# Tuning an antibody against a universal stress protein

An aspartate at the end of a helix, just past a pair of leucines, places a negative charge beside an oily patch. This site belongs to the target, a nucleotide-binding universal stress UspA family protein from Helcobacillus.

Target sequence: MSIVVGYIPTAEGDAALGAALAWAESSGSSVVIANLQRGSSPDPRHATADQLESARARGTEAGLSVAVRTVQVPEDVSTSTGLIRLVEEEGADALTIGVRRNREFAPHLLGSTVQHILLDAPCDVLVA

Starting antibody Fv: VH: QVQLQHSGGGLEQPGGSLRISCAASGFGFGLNIMSWVRQAPGKGLQWVSTIIAAIDTTHYADSVRGRFTVSRDTSKNMVYLQMNSLRVEDTALYYCVKLVSQIYFWGQGTLVTVSS VL: DIQMTQSPATLSVSPGETVTLSCRASQSVDKYVAWYRHKAGQAPMILVSGGSNRVSGAPARFSGSGYGTEFTLTITSLQSEDFAVYYCLQFLLFLSTFGQGTKVEVK

The two are predicted to dock like this:
């Protein structure tokens, strides 16, 4: 049984990782940290190797099986599509993602990325 | 196996209150997107409310807004519909449903009857 | 709210016929429409989701098509169990809405 985490090095991404690690601990599941990178250009929002190792270490220090997958996503493919493809490839039983929440919740707060994942992912999704 | 078990239906008078509930089993993280759908006698299916638990968002059909409240208890994998200020037109078979991968999974329904 | 309008309201047909049911959304819902068959006393049975994808377990005689605002369900060679009410619903905005239903009844 495996859990995929859509990880970015932000408070939201760390919350999604924490949720995945908590679930993995209670269920005996493994965790896959998904590091999706769109395009070929460097992006300061992408996780560094040190950030990815720190994220992995949180789980392995708790005795969990954790892997990191870096996946290059073509520029014309959405991050949500890339993440759904990874979930399918891994045969994951669950997916965790982070959402930035702010004071102005509107009907479209979820946006196309979160909405796409919630509607199309082939597993249960936890939004942290 | 995915299962949704209903409880709490029954008979109530106009103006009264009733709570119905739905227990989920066989789901991974529980109750991320859950909805209530109803069918009044001789009528079609009508969406009532949705709860998106991960972001604490609820939505209601206009006909029930302000009278019904959907909620959940994650520790018990339960979804509730609190129905206040009941009207005769709220009489229906109420289904809870869960959306996963473009498919709604349906419970068996519970009957709510509102009459004098 | 997105309005889902089904036509016709009632369809009287004989077993073995091919029928097409229509569903129109008041605004684009992308591919996020599903079709259900509902027989009295049973939970609704999903037939098609994502506009055109027949769900596992649904009989091969059902096919769906559509995108945006116009959606159809085609039933080839109607069987006795197909005399029922059919609903389309949209699930794009998490504010799912159902069409009013099309009743398919024996002529």
């Amino acid at each position: 049984m495996s859990i995929v985490v859509g990880y970015i090095p932000t408070a939201e991404g760390d919350a999604a990782l924490g949720a995945a690690l908590a679930w993995a601990e209670s269920s005996g599941s493994s965790v896959v940290i998904a590091n999706l990178q769109r395009g070929s250009s460097p992006d300061p929002r992408h996780a560094t190797a040190d950030q990815l190792e720190s994220a992995r270490a949180r789980g392995t220090e708790a005795g969990l099986s954790v892997a990191v997958r870096t996946v290059q996503v073509p520029e014309d493919v959405s991050t949500s599509t890339g993440l759904i493809r990874l979930v399918e490839e891994e045969g994951a039983d669950a997916l965790t993602i982070g959402v930035r929440r702010n004071r102005e919740f509107a009907p479209h707060l979820l946006g196309s990325t979160v909405q796409h994942i919630l509607l199309d992912a082939p597993c249960d999704v936890l939004v942290a | 196996q995915v299962q949704l078990q209903h409880s709490g239906g029954g008979l109530e008078q106009p103006g009264g209150s009733l709570r119905i509930s739905c227990a989920a089993s066989g789901f991974g993280f529980g109750l991320n997107i859950m909805s209530w759908v109803r069918q009044a006698p001789g009528k079609g299916l009508q969406w009532v409310s949705t709860i998106i638990a991960a972001i604490d968002t609820t939505h209601y059909a206009d006909s029930v807004r302000g009278r019904f409240t959907v909620s959940r208890d994650t520790s018990k994998n339960m979804v509730y519909l609190q129905m206040n200020s009941l009207r005769v037109e709220d009489t229906a078979l109420y289904y809870c449903v869960k959306l996963v991968s473009q498919i709604y999974f349906w419970g068996q329904g519970t009957l709510v009857t509102v009459s004098s | 709210d997105i309005q889902m309008t089904q036509s016709p309201a009632t369809l009287s047909v004989s077993p073995g016929e091919t029928v097409t049911l229509s569903c129109r959304a008041s605004q684009s819902v992308d591919k996020y429409v599903a079709w259900y068959r509902h027989k009295a006393g049973q939970a609704p049975m999903i037939l098609v989701s994502g506009g055109s994808n027949r769900v596992s377990g649904a009989p091969a005689r059902f096919s769906g098509s559509g995108y945006g605002t116009e959606f159809t369900l085609t039933i080839t060679s109607l069987q006795s169990e197909d005399f029922a009410v059919y609903y389309c619903l949209q699930f794009l905005l998490f504010l799912s809405t159902f069409g009013q239903g099309t009743k398919v009844e024996v002529k």

Every binding verdict here comes from computational assessment of predicted structures, with nothing measured. Binder residues carry HC (heavy chain) or LC (light chain), numbered sequentially along each chain; residues without a prefix are the target's. Each mutant is built on the running best and compared with it.

## 1. HC I55→R/HC S101→F

Q: HC I55 in CDR-H2 rests against L110, and HC S101 in CDR-H3 against P122. If this mutant were made, would it lose grip on the target?

A: Yes, its predicted grip loosens greatly, and no reliable pose emerges. Charge beside a leucine or bulk beside a proline could be responsible.

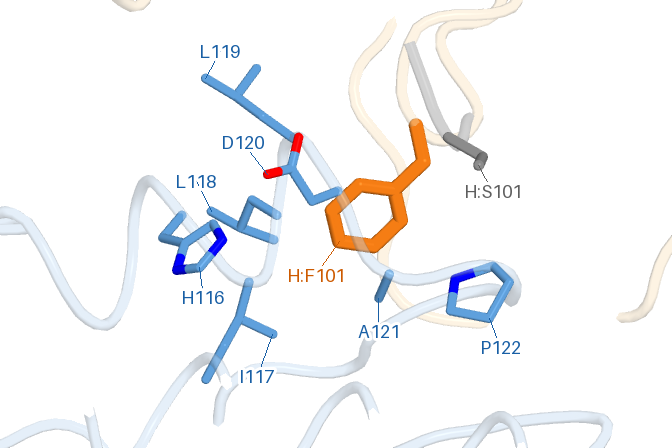
HC S101→F, laid onto the earlier pose near target L119 to P122, with the old side chain gray, the new orange and the target blue. Throughout, dashed lines are the polar contacts of just the one model drawn; the text goes by what most predictions agree on, which may be fewer bonds.

## 2. HC N32→H/LC F94→L

Q: HC N32 in CDR-H1 hydrogen-bonds to the V125 backbone, and LC F94 in CDR-L3 contacts L110. Hypothetically, would these substitutions make binding worse or better?

A: Neither, by prediction. The histidine only grazes the target, the leucine settles against L118 and L119, and LC L92 loses its bond to Q115. New hydrophobic contact may offset the losses. The starting design stays.

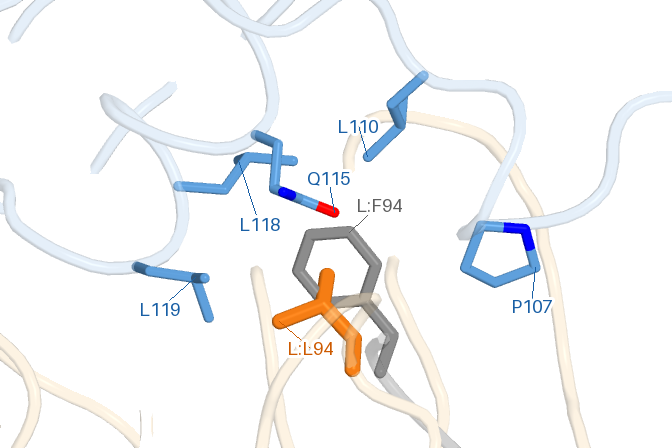
LC F94→L with target L110, Q115, L118 and L119.

## 3. HC F27→H

Q: HC F27 in CDR-H1 brushes D124. How does this mutant bind compared with the running best?

A: It is modelled to bind about as well, and is not kept. Histidine also brushes D124, while HC Q102 gains contact with D120. So light a touch probably leaves room for either ring.

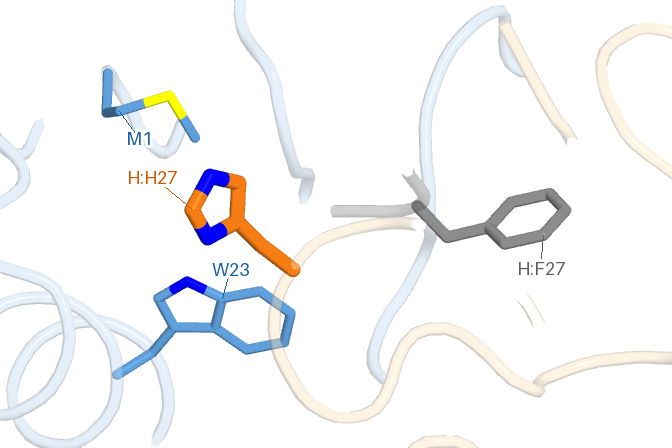
HC F27→H near target M1 and W23, with the old binder laid onto the new pose.

## 4. HC N32→P/LC L92→G

Q: HC N32 bonds to the V125 backbone, and the backbone of LC L92 in CDR-L3 bonds to Q115. What is the expected affinity change?

A: None to speak of, so neither substitution is kept. Proline gives up the V125 bond, suggesting it is dispensable here. Glycine retains the Q115 bond, which needs no binder side chain.

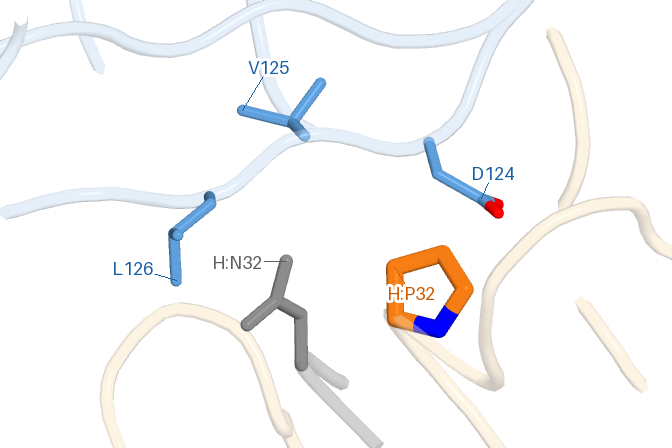
HC N32→P with target D124, V125 and L126.

## 5. LC Y32→F

Q: LC Y32 in CDR-L1 lies against L119 and D120 and hydrogen-bonds to D120. Would this mutant lose grip?

A: Yes, its computed grip loosens sharply, leaving no dependable pose. Only the hydroxyl is removed, so its bond to the aspartate is probably an anchor.

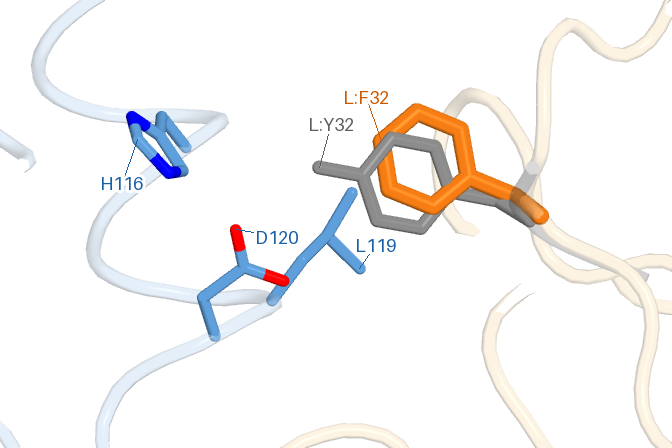
LC Y32→F with target H116, L119 and D120.

## 6. HC G28→E/HC S101→K

Q: HC G28 in CDR-H1 skims W23 and D124, and HC S101 contacts P122. Would these substitutions make binding worse or better?

A: Worse, in the prediction. Lysine still meets P122 and glutamate skims D124, but the salt bridge from HC K98 to D124 disappears. An added acid near D124 may disturb it, though neither substitution is tested alone.

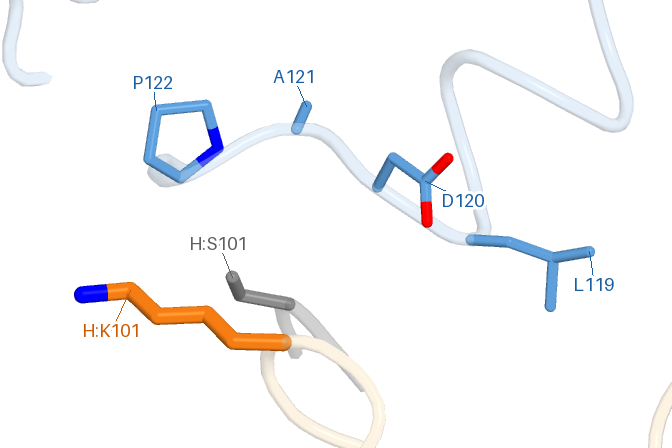
HC S101→K with target L119 to P122.

## 7. LC D30→E

Q: LC D30 in CDR-L1 has no lasting contact with the target. How does this mutant bind compared with the running best?

A: It is predicted to bind far more tightly, and becomes the running best. Glutamate hydrogen-bonds to H116, probably because its extra methylene carries the same charge farther. Elsewhere, the HC G30 backbone bonds to D124, HC N32 gains contact with D124, and HC I55 reaches V127.

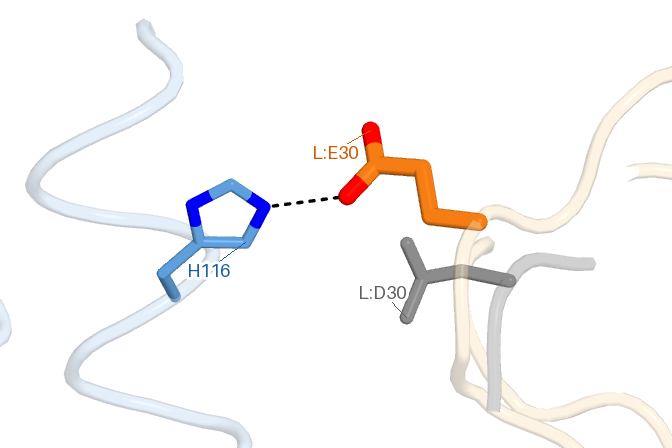
LC D30→E with target H116.

## 8. HC K98→Y/LC F91→K

Q: HC K98 in CDR-H3 forms a salt bridge with D124, and LC F91 in CDR-L3 grazes L119. What is the expected affinity change?

A: A large decrease. Tyrosine makes no stable contact, the new lysine grazes L119, and the binder shifts, losing the backbone bond between HC S101 and A121. The missing bridge and a charge beside leucine are both plausible causes.

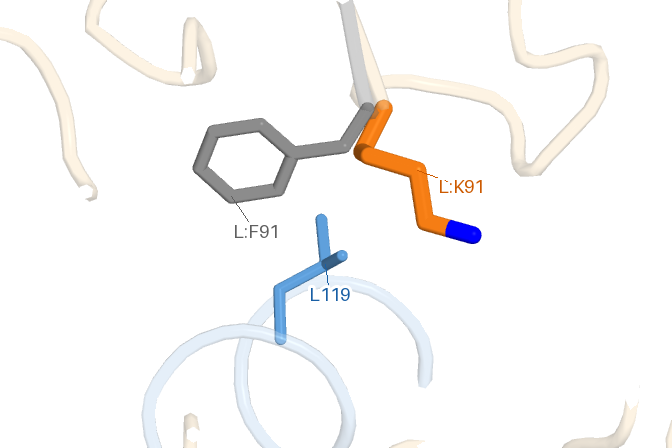
LC F91→K with target L119.

## 9. HC I55→P/HC L99→H

Q: HC I55 leans on L110 and V127, and HC L99 in CDR-H3 on L119. If made, would this mutant lose grip?

A: Yes, its modelled grip loosens greatly. Neither new residue holds a contact, and the pose moves. Fresh contacts elsewhere apparently cannot replace the lost aliphatic packing.

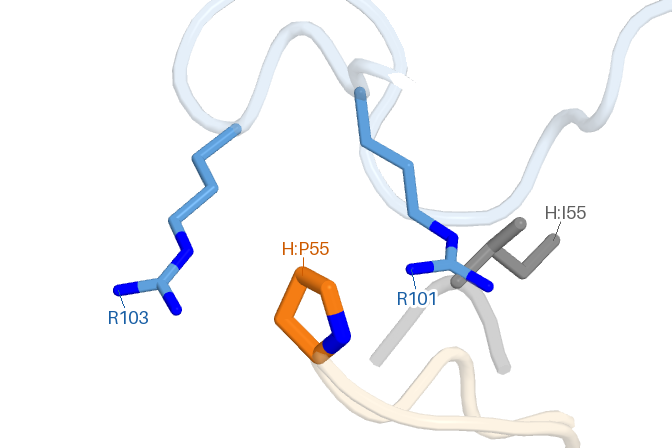
HC I55→P near target R101 and R103, with the old binder laid onto the new pose.

## 10. HC I52→V/LC L93→S

Q: HC I52 in CDR-H2 lightly touches L118, as LC L93 in CDR-L3 does Q115. Hypothetically, would binding get worse or better?

A: Better, by prediction, and both substitutions join the running best. Valine still brushes L118, serine has no persistent contact, and LC F94 loses contact with L118. These contacts do not explain the gain, and neither substitution can be credited alone.

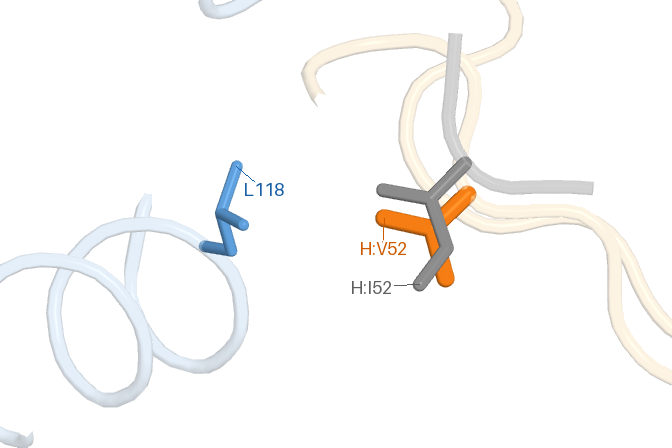
HC I52→V with target L118.

## 11. HC S101→T/LC Y32→V

Q: HC S101 shares a backbone bond with A121 and contacts P122. LC Y32 covers H116, L119 and D120, bonding to the last. How does this mutant's binding compare?

A: It is computed to be far weaker. In a shifted pose, threonine bonds backbone to backbone with L119 and contacts D120, valine merely grazes L119, and LC E30 loses its H116 bond. Given mutant 5, removing the tyrosine may suffice to explain this.

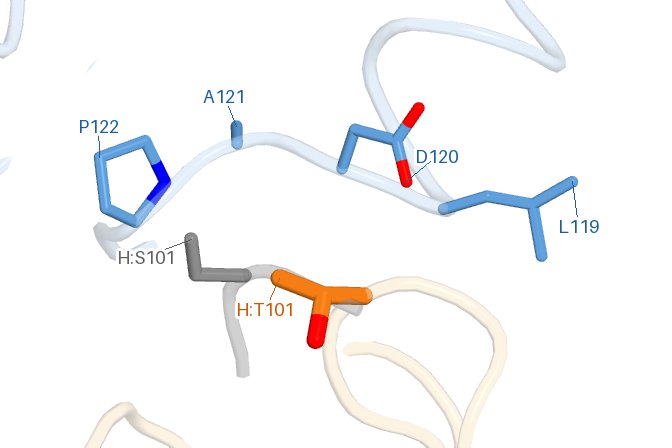
HC S101→T with target L119 to P122.

## 12. LC F91→Y

Q: LC F91 makes only glancing contact with L119. What is the expected affinity change?

A: A decrease. Tyrosine touches L119 just as lightly, but HC F27 and HC V100 come away from P122, despite new contacts at V127 and Q115. The hydroxyl may act indirectly, by nudging neighbouring loops.

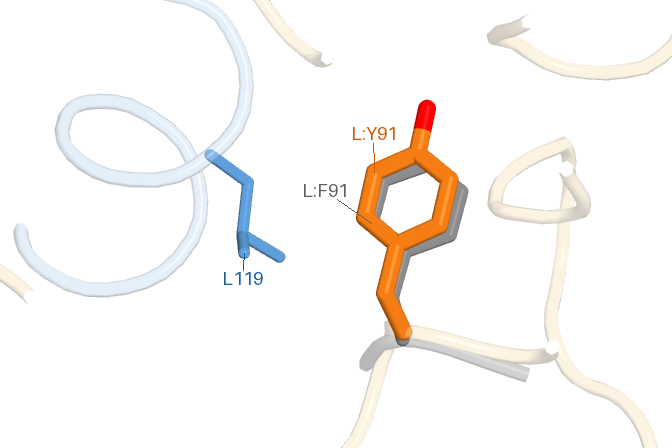
LC F91→Y with target L119.

## 13. HC I33→A/LC L92→G

Q: HC I33 in CDR-H1 sits against L118, and the LC L92 backbone bonds to Q115. Would this mutant lose grip?

A: Yes, its predicted grip loosens. Alanine falls short of L118 and HC F27 leaves P122, while glycine keeps its bond. Because mutant 4 tolerates that glycine, the shortened isoleucine is the likelier cause.

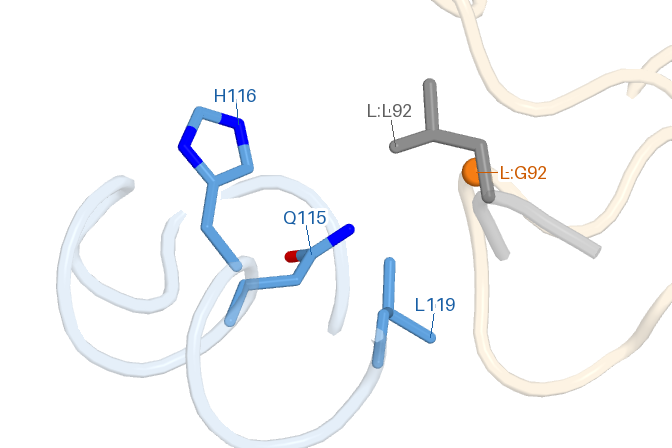
LC L92→G with target Q115, H116 and L119.

## 14. HC I55→E/HC S101→I

Q: HC I55 nestles among L110, L118 and V127, while HC S101 engages A121 and P122. Would these substitutions make binding worse or better?

A: Far worse, as modelled. Glutamate finds no stable partner, the new isoleucine meets P122 and C123, and the binder shifts, taking HC F27 and HC V100 off P122. Charge in an oily patch, crowding at the proline, or both may be responsible.

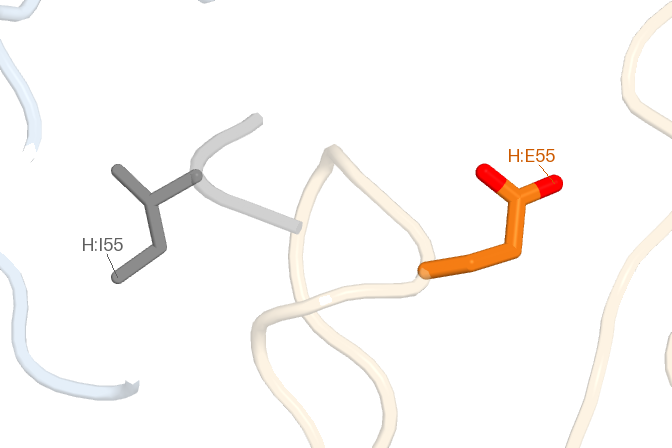
HC I55→E, with the old binder laid onto the new pose and no target residue close enough to draw.

## 15. HC N32→S

Q: HC N32 now bonds to the C123 backbone and lies along D124 and V125. How does this mutant bind compared with the running best?

A: It is predicted to bind more weakly. Serine bonds to the V125 backbone but lacks that packing, and HC F27 leaves P122. Histidine and proline are tolerated in earlier paired mutants, so asparagine may matter more once it fits closely against this strand.

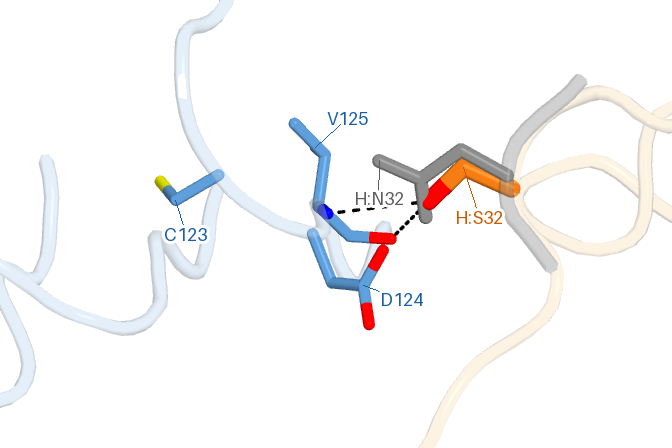
HC N32→S with target C123, D124 and V125.

## 16. HC F29→I/LC K31→R

Q: HC F29 in CDR-H1 now only skims D124, and LC K31 in CDR-L1 forms a salt bridge with D120. What is the expected affinity change?

A: None to speak of, and the running best stands. Isoleucine skims D124 and arginine keeps the bridge, suggesting that either positive side chain serves.

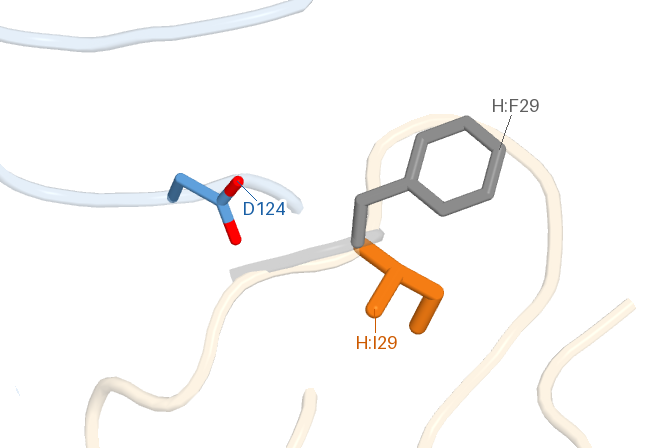
HC F29→I with target D124.

## What this target wants

The overall best is mutant 10, carrying HC I52→V/LC D30→E/LC L93→S. It is predicted to bind far better than the starting design, with a confidently modelled interface.

Final sequence: VH: QVQLQHSGGGLEQPGGSLRISCAASGFGFGLNIMSWVRQAPGKGLQWVSTIVAAIDTTHYADSVRGRFTVSRDTSKNMVYLQMNSLRVEDTALYYCVKLVSQIYFWGQGTLVTVSS VL: DIQMTQSPATLSVSPGETVTLSCRASQSVEKYVAWYRHKAGQAPMILVSGGSNRVSGAPARFSGSGYGTEFTLTITSLQSEDFAVYYCLQFLSFLSTFGQGTKVEVK

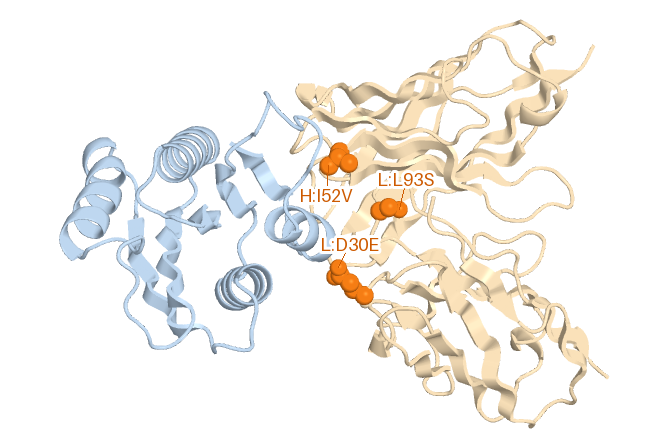
The whole final complex, with the target pale blue, the binder pale orange and side chains that differ from the start as orange spheres.

Along the helix, the predictions favor well-placed polar partners. D120 takes the hydroxyl of LC Y32, a hydrogen bond from HC Q102 and a positive charge from LC K31, while H116 suits the longer acid of LC E30.

Over L110, L118, L119 and V127, they favor hydrophobic side chains: HC I33, HC I55, HC L99 and LC F94. Around P122, they favor keeping small HC S101 alongside HC F27 and HC V100, with HC N32 against the adjoining strand.

The predictions disfavor removing the LC Y32 hydroxyl, adding one to LC F91, or shrinking HC N32 to serine. On the less certain evidence of paired substitutions, they also disfavor charge or proline at HC I55, extra bulk at HC S101, trimming HC I33, and replacing HC K98 or HC L99.